The target is the sulfur reduction protein DsrE from the Terrabacteria group, possibly just one domain of it: MTAKLLCVGLHATDDQTLAALPFVTALGAKSGGIDVEIALVGEAVYLMKDEVARSVHGVGFPPLSELLEKTISAEIPIWI

The starting antibody Fv, numbered sequentially along its heavy (H:) and light (L:) chains, with prefixes reserved for antibody residues, is: VH: EVQLQQFGAELVKPGASVKISCKASGYTFTLRSIDWVKQSHGKSLEWIGDILPYFDLAVYNQKFKGKATLTVDKSSSTAYMELRSLTSEDTAIYYCARDGSYSLDHWGQGTSVTVSS VL: DIVMTQSPSSLSVSAGEKVTMSCKSSQSLSYPYYRPDDVAWYQQKPGQPPKLLISGASTRASGVPDRFTGSGSGTDFTLTISSVQAEDLAVYYCQNPDRKSGTFGAGTKLELK

The two are predicted to dock like this:
């Protein structure tokens, strides 16, 4: 059994850079070969609505919609 | 203006490898994925995989794992696809395209790869 | 895996006629919690790369004439050309962009008389 990482998201439009961090962290971990999953709680649950995801842009990160699309295509599980 | 530049043709021998390029301009290269798509003559489009330069993270269609390798050079805003162990079934046009929020919104002109028998 | 099925495989029509083509997915295209069902449509003219026509099932890309209309939800999607013109000779592909692994349809070829 190898170690797993769980990235927990707490933010959406309330803090756009913090909203991106669980996805940035999970994608970075995946690219490094680490088994990773994401859990969204509180405000972050709203990121699962497409129009909310499209409105979120963290400073210096890919748009949240791109991060989310990549998370799904990389088959990183997202739990609500 | 977003542009994806590809060269038009490659002739290669069976068993060899080929590496084709896709030079991007007109946007911030690291913030959008580049997708690769195969089209054999008279056939549909097949998605090969994509790479997000921000993470240097490639995701592959299972059918193309072991065949294709996707890389980027951030300093030149260029994406690459290497195809290994070429056979006649790899003869096709290969497109690069930019991911534009649930779509492939800009496409290169394609590189024709012909594997000689 | 999701299979995208397009019908018909080809159409032969006169200029000015209305055409409708279908794209059906083998599963719902929405992720369980967050996305409406979604499809992209592409036009590929002879000798050219594909060109994006429609994203999000119904949103026209920049520069696409309003005679092109996308609609549908769930597993059933359509592309309609309200009055076909000579330059619309092409193959039309649908794609599930959310699940990219092999998700293009086989295409619908539009021929003009």
């Amino acid at each position: 059994m190898t170690a797993k990482l769980l990235c927990v998201g707490l933010h959406a439009t309330d803090d756009q850079t913090l909203a991106a961090l669980p996805f940035v962290t999970a994608l970075g971990a995946k690219s490094g070969g680490i088994d990773v999953e994401i859990a969204l709680v509180g405000e972050a649950v709203y990121l699962m609505k497409d129009e909310v995801a499209r409105s979120v842009h963290g400073v210096g990160f890919p748009p949240l919609s791109e991060l989310l699309e990549k998370t799904i295509s990389a088959e990183i599980p997202i739990w609500i | 203006e977003v542009q994806l530049q590809q060269f038009g043709a490659e002739l290669v021998k069976p068993g060899a490898s080929v590496k084709i390029s896709c030079k991007a301009s007109g946007y911030t290269f690291t913030l959008r994925s580049i997708d690769w798509v195969k089209q054999s003559h008279g056939k549909s489009l097949e998605w090969i995989g994509d790479i997000l330069p921000y993470f240097d993270l490639a995701v592959y269609n299972q059918k193309f794992k072991g065949k294709a390798t996707l890389t980027v050079d951030k300093s030149s805003s260029t994406a690459y696809m290497e195809l290994r162990s070429l056979t006649s079934e790899d003869t096709a046009i290969y497109y690069c395209a930019r991911d534009g929020s649930y779509s492939l919104d800009h496409w290169g002109q394609g590189t024709s790869v012909t594997v000689s028998s | 895996d999701i299979v995208m099925t397009q019908s018909p495989s080809s159409l032969s029509v006169s200029a000015g006629e209305k055409v409708t083509m279908s794209c059906k997915s083998s599963q719902s295209l929405s992720y369980p919690y967050y996305r409406p069902d979604d499809v992209a449509w592409y036009q590929q003219k002879p000798g050219q790369p594909p060109k994006l026509l429609i994203s999000g099932a119904s949103t026209r890309a920049s520069g696409v004439p309003d005679r092109f209309t996308g609609s549908g939800s769930g597993t059933d999607f359509t592309l309609t050309i309200s009055s076909v013109q000579a330059e619309d000779l092409a193959v039309y592909y649908c794609q599930n962009p959310d699940r990219k692994s092999g998700t293009f349809g086989a295409g619908t070829k539009l021929e003009l008389k």

Every structure and binding outcome here is a computational prediction, not a measurement.

True or false: relative to the starting design, our first template, H:D50Y/H:Y54S/L:R35P is predicted to favor binding. False; it is predicted to disfavor binding greatly. In the template, H:D50 forms a salt bridge with K70, H:Y54 rests against F61 and P62, and L:R35 grazes E69. The variant has no reliable pose, but losing both a charge pair and an aromatic contact in CDR-H2 is a plausible cause.

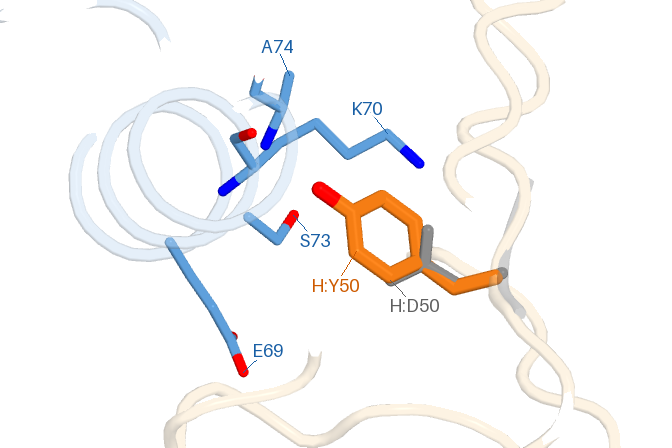
H:D50Y overlaid on the template's pose near E69, K70, S73 and A74, with the old side chain gray, the new one orange and target residues blue. These views use one predicted model apiece and draw its polar contacts as dashes; the description keeps to bonds found in a majority of the models.

I'm curious: does H:S33K/H:L57Q/L:P36F leave the target bound more firmly in the model? No, far less firmly. The template's H:S33 hydrogen-bonds to E66, H:L57 lies against L27, S31 and K70, and L:P36 brushes D50. The new contacts are uncertain. Lysine might complement E66 in charge yet be too long for the site, and glutamine may suit the surface around L27 less well than leucine.

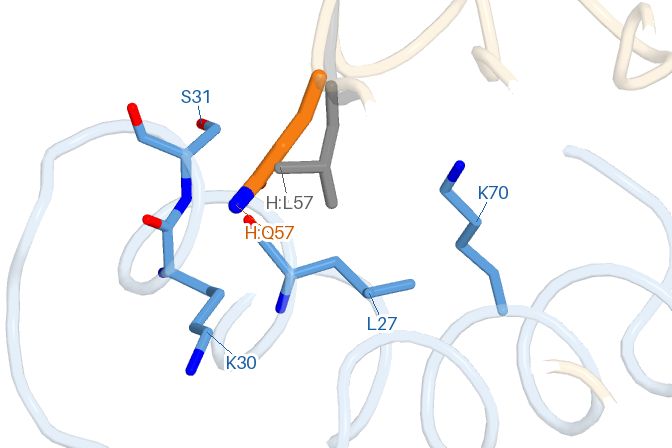
H:L57Q overlaid on the template's pose beside L27, K30, S31 and K70.

Suppose H:L57Y/H:Y102R/L:Y33T were present. Would the antibody be predicted to bind more poorly? No, about as well as before, and the template stays. H:Y57 keeps S31 and K70 and reaches A74, but loses L27 and the backbone hydrogen bond to K70. H:R102 gives up tyrosine's contacts with D50 and R54, while gaining a backbone hydrogen bond to E69. L:T33 no longer reaches I80. These positions seem tolerant, though gains may be masking losses.

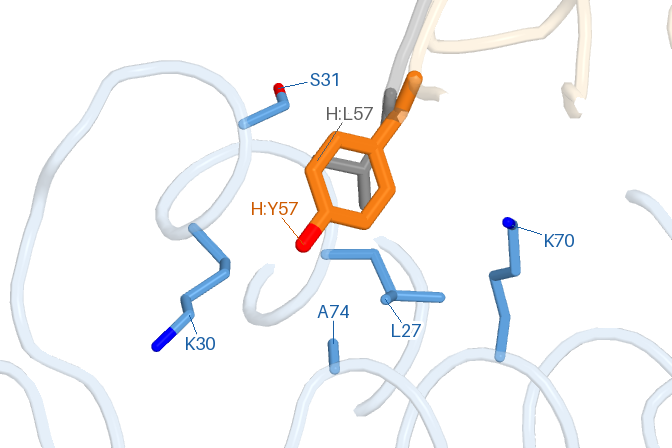
H:L57Y among L27, K30, S31, K70 and A74.

True or false: H:L31P/H:S101E/L:Y34D would favor binding in the prediction. False; it would disfavor it. The template's H:L31 touches F61 and P62, and H:S101 hydrogen-bonds to R54. L:Y34 covers M48, L68 and I72, its backbone bonded to that of D50. No dependable pose emerges, but aspartate is a likely mismatch for that hydrophobic patch beside an acidic residue.

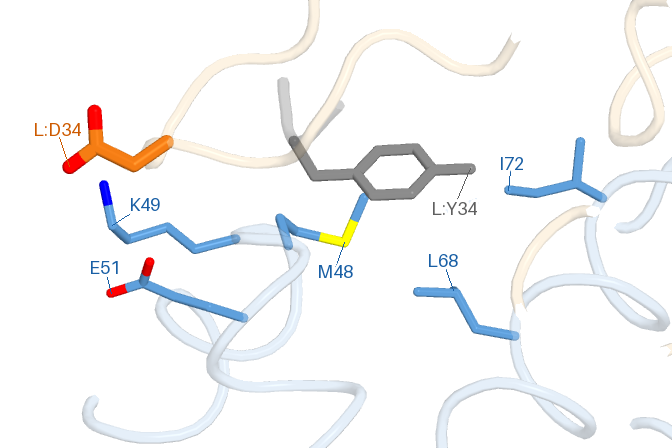
L:Y34D overlaid on the template's pose near M48, K49, E51, L68 and I72.

Does H:F55Q/H:D99L leave the target more firmly bound, by prediction? No, much less firmly. H:F55 in the template nestles against the helical residues V24, L27, G28 and L67, while H:D99 sits close to the like-charged E66 and E69. The variant cannot be placed with confidence. Any relief from removing the acid may be outweighed by putting a polar amide on a nonpolar surface, though H:D99 could also support its own loop.

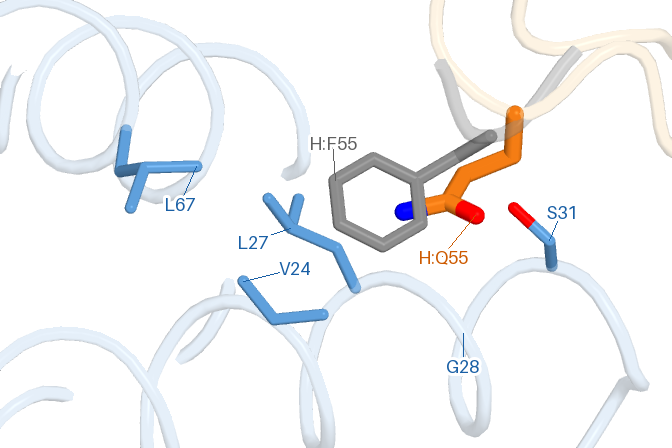
H:F55Q beside V24, L27, G28, S31 and L67.

Suppose L:Y33T/L:R35A were introduced. Would this make a poorer predicted binder? No, one about as good, so the template is unchanged. The I80 contact disappears again, and L:A35 grazes D50 where arginine grazed E69. Heavy-chain contacts shift too: H:S33 gains a hydrogen bond to K70 as H:L57 loses one. Neither original CDR-L1 side chain appears essential.

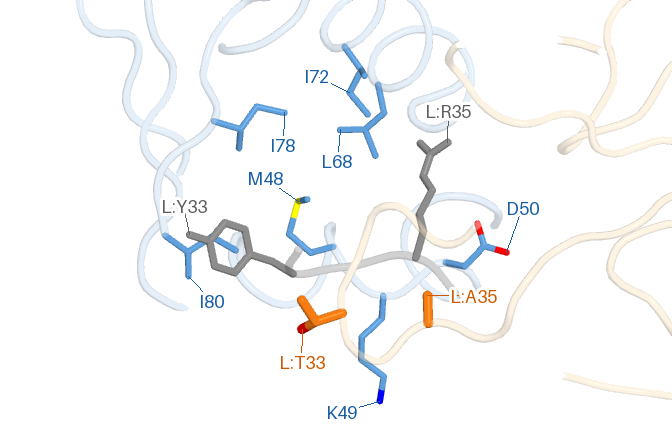
L:Y33T/L:R35A with M48, D50, L68, I72 and I80.

True or false: H:R32V/H:L52F is expected to favor binding. False; it is expected to disfavor it. In the template, H:R32 only skims P63 and E66, and H:L52 leans on K70. The variant's pose is unresolved. Phenylalanine may crowd the space beside K70, or valine may alter CDR-H1, and this round cannot separate the two.

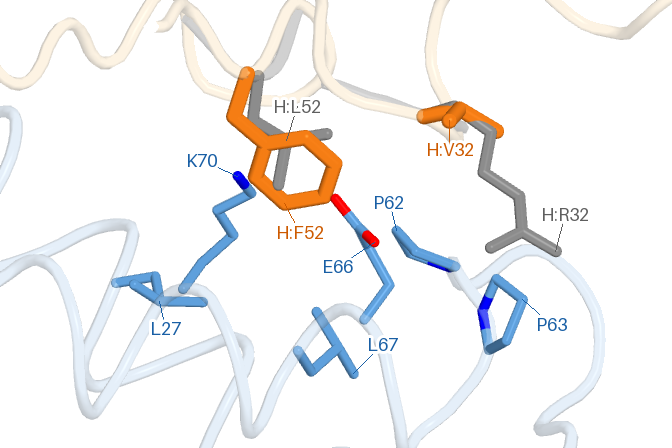
H:L52F/H:R32V near P62, P63, E66, L67 and K70.

I'd appreciate your insight: does L:R35G/L:P36K/L:K100W hold the target more firmly in the model? No, less firmly. The template's L:R35 and L:P36 make only glancing contact with E69 and D50, and L:K100 has no stable partner. With no trustworthy new pose, contacts do not explain the decline. Adding glycine while removing proline might loosen CDR-L1.

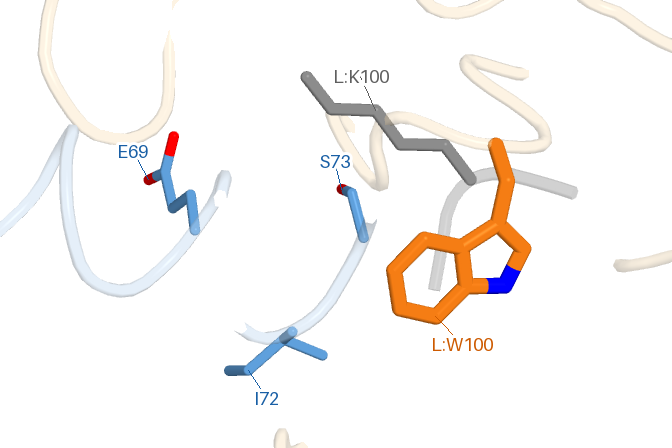
L:K100W near E69, I72 and S73.

Suppose H:L31S/H:G100E/L:S101H were present. Would predicted binding be poorer? No, better, and this variant becomes the template. H:S31 keeps P62 but lets go of F61, and L:H101, like the serine it replaces, makes no lasting contact. H:E100 brings a like charge near E66, where glycine had no partner. H:R32 now packs against E66 and H:S101 bonds to it through the backbone, while the H:S33–E66 and H:Y102–D50 hydrogen bonds are lost. The gain may reflect resettled loops, since the new side chains do not explain it directly.

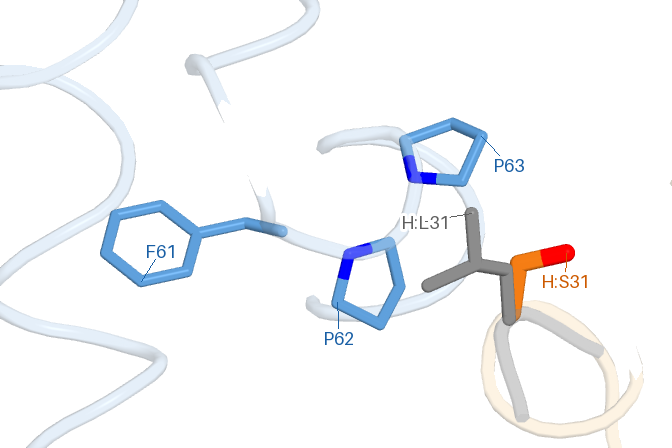
H:L31S beside F61, P62 and P63.

True or false: H:R32Y/L:K100S is predicted to favor binding over this template. True, and both mutations are carried forward. H:R32 has been lying against P63 and E66, and tyrosine retains only E66. L:K100, which in this template forms a salt bridge with E75, gives way to a serine that just brushes S73 and E75. The ring may suit CDR-H1 better, but the contacts show no clear source of improvement.

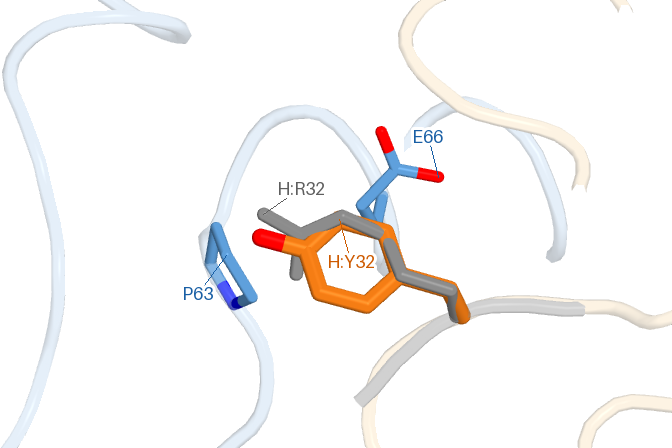
H:R32Y beside P63 and E66.

Would H:S31T/H:F55S/H:L57Y leave the target bound more firmly in the prediction? No, far less firmly. In the template, H:S31 touches P62, H:F55 fills its nonpolar patch, and H:L57 now meets K30, S31 and K70. The variant finds no convincing pose. Threonine is a modest change and H:L57Y was tolerated in round 3, so suspicion falls on serine, which is too small and polar to replace the phenyl ring.

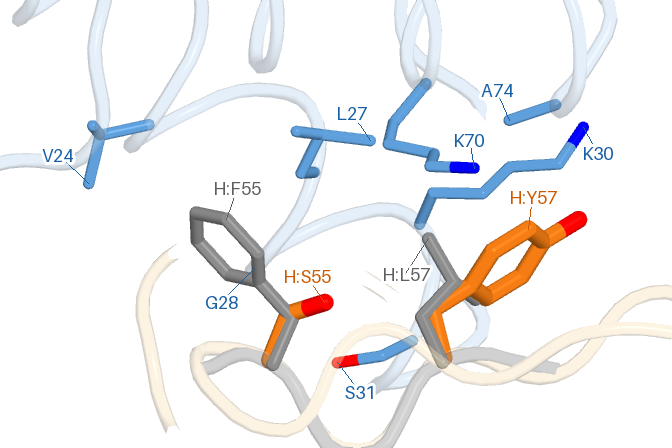
H:L57Y/H:F55S near V24, L27, G28, S31, K70 and A74.

Suppose the template carried H:Y32F/H:L52V/H:F55Y. Would it be a poorer binder in the model? Yes, a much poorer one. The mutations remove a hydroxyl from the ring against E66, shorten the side chain against K70, and add a hydroxyl at the V24 patch. Where they end up is uncertain. Each looks conservative, so the result suggests that at least one of these sites demands a close fit.

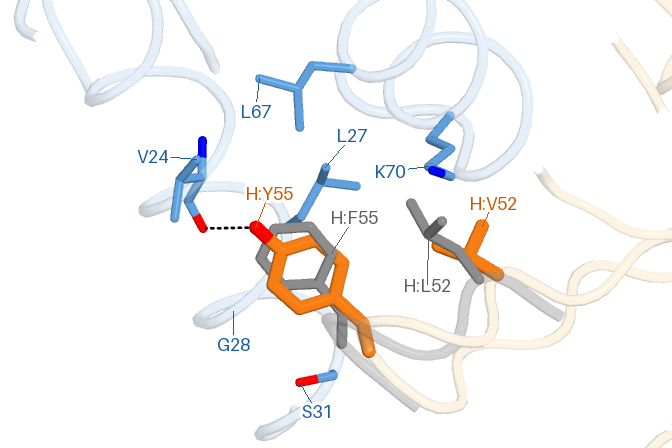
H:F55Y/H:L52V near V24, L27, G28, L67 and K70.

True or false: L:D38R/L:D98L/L:R99K would favor predicted binding. True, and the variant becomes the template. Neither aspartate had a consistent target contact. Now L:R38 forms a salt bridge with D50 and L:L98 lightly touches I72, while L:K99 merely grazes E69, losing arginine's salt bridge. A like-charge approach between L:R35 and R54 also disappears. Removing two acids and adding a base plausibly suits this acidic stretch, though no single mutation can take the credit.

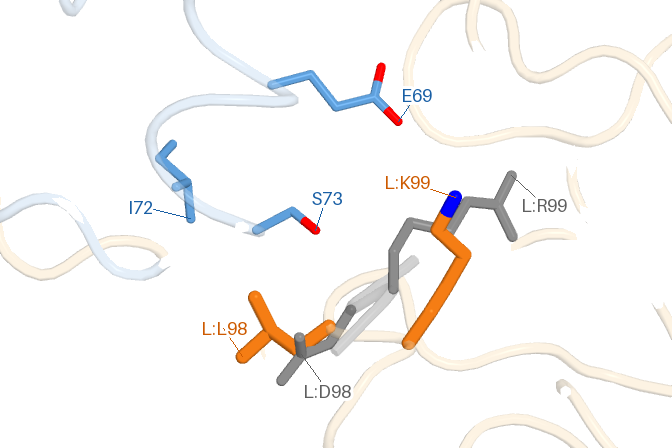
L:R99K/L:D98L near E69, I72 and S73.

I wonder whether H:F55Y/H:Y102F/L:Y31N leaves the target more firmly bound in the model. No, much less firmly. H:Y55 keeps V24, L27 and G28 and hydrogen-bonds to the V24 backbone, but loses L67. H:F102 preserves the E69 contacts and adds I72, whereas L:N31 loses tyrosine's contact with I72. The new hydrogen bond may not repay burying a hydroxyl, and the lost light-chain ring could matter as well.

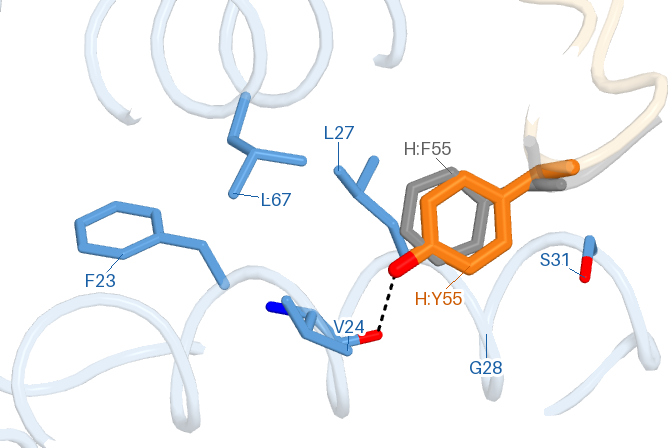
H:F55Y beside F23, V24, L27, G28 and L67.

Suppose H:S31R/H:Y54W/H:E100G were present. Would the antibody be expected to bind more poorly? Yes, far more poorly. H:R31 touches P62 as serine did, H:W54 adds G60 to F61 and P62, and H:G100 removes the like charge near E66, which it only skims. Elsewhere, H:L57 loses K30. These contacts hardly account for so large a drop. The bulkier residues may strain the fit against the target's loop, or H:E100 may help shape CDR-H3.

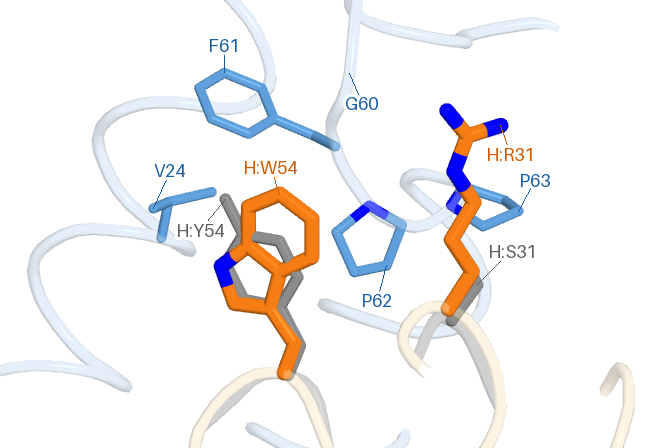
H:Y54W/H:S31R near V24, G60, F61, P62 and P63.

The best design is the template from round 13, carrying H:L31S/H:R32Y/H:G100E and L:D38R/L:D98L/L:R99K/L:K100S/L:S101H. It is predicted to bind far better than the start, with a confidently modelled interface: VH: EVQLQQFGAELVKPGASVKISCKASGYTFTSYSIDWVKQSHGKSLEWIGDILPYFDLAVYNQKFKGKATLTVDKSSSTAYMELRSLTSEDTAIYYCARDESYSLDHWGQGTSVTVSS VL: DIVMTQSPSSLSVSAGEKVTMSCKSSQSLSYPYYRPDRVAWYQQKPGQPPKLLISGASTRASGVPDRFTGSGSGTDFTLTISSVQAEDLAVYYCQNPLKSHGTFGAGTKLELK

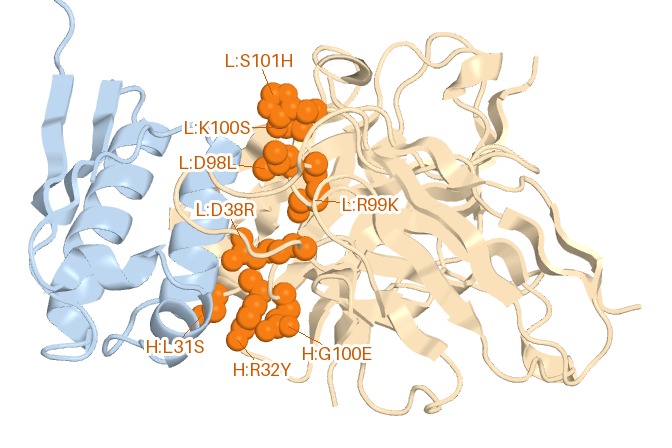
The final complex, with the target pale blue, the antibody pale orange and side chains that differ from the start as orange spheres.

The predictions favor an intact CDR-H2. That means phenylalanine at H:55 against V24, L27, G28 and L67, tyrosine at H:54 on F61 and P62, and leucine at H:52 with aspartate at H:50 to engage K70. H:L57 and H:V59 extend the contact along the target's helices. Around this core, the favored design has a small H:31 at P62, tyrosine at H:32 against E66, light-chain tyrosines L:Y31 and L:Y34 on I72 and M48, and a positive L:38 paired with D50. H:57, H:102, L:33 and L:35 appear to allow some variation.

The predictions discourage polar replacements for H:F55, even tyrosine, as well as resizing H:L52 or H:Y54 and putting an acid at L:34, although all of these were tried only alongside other mutations. They also caution against judging by individual contacts: favored designs give up salt bridges and keep acids near E66, while a variant with a new hydrogen bond to V24 fares much worse.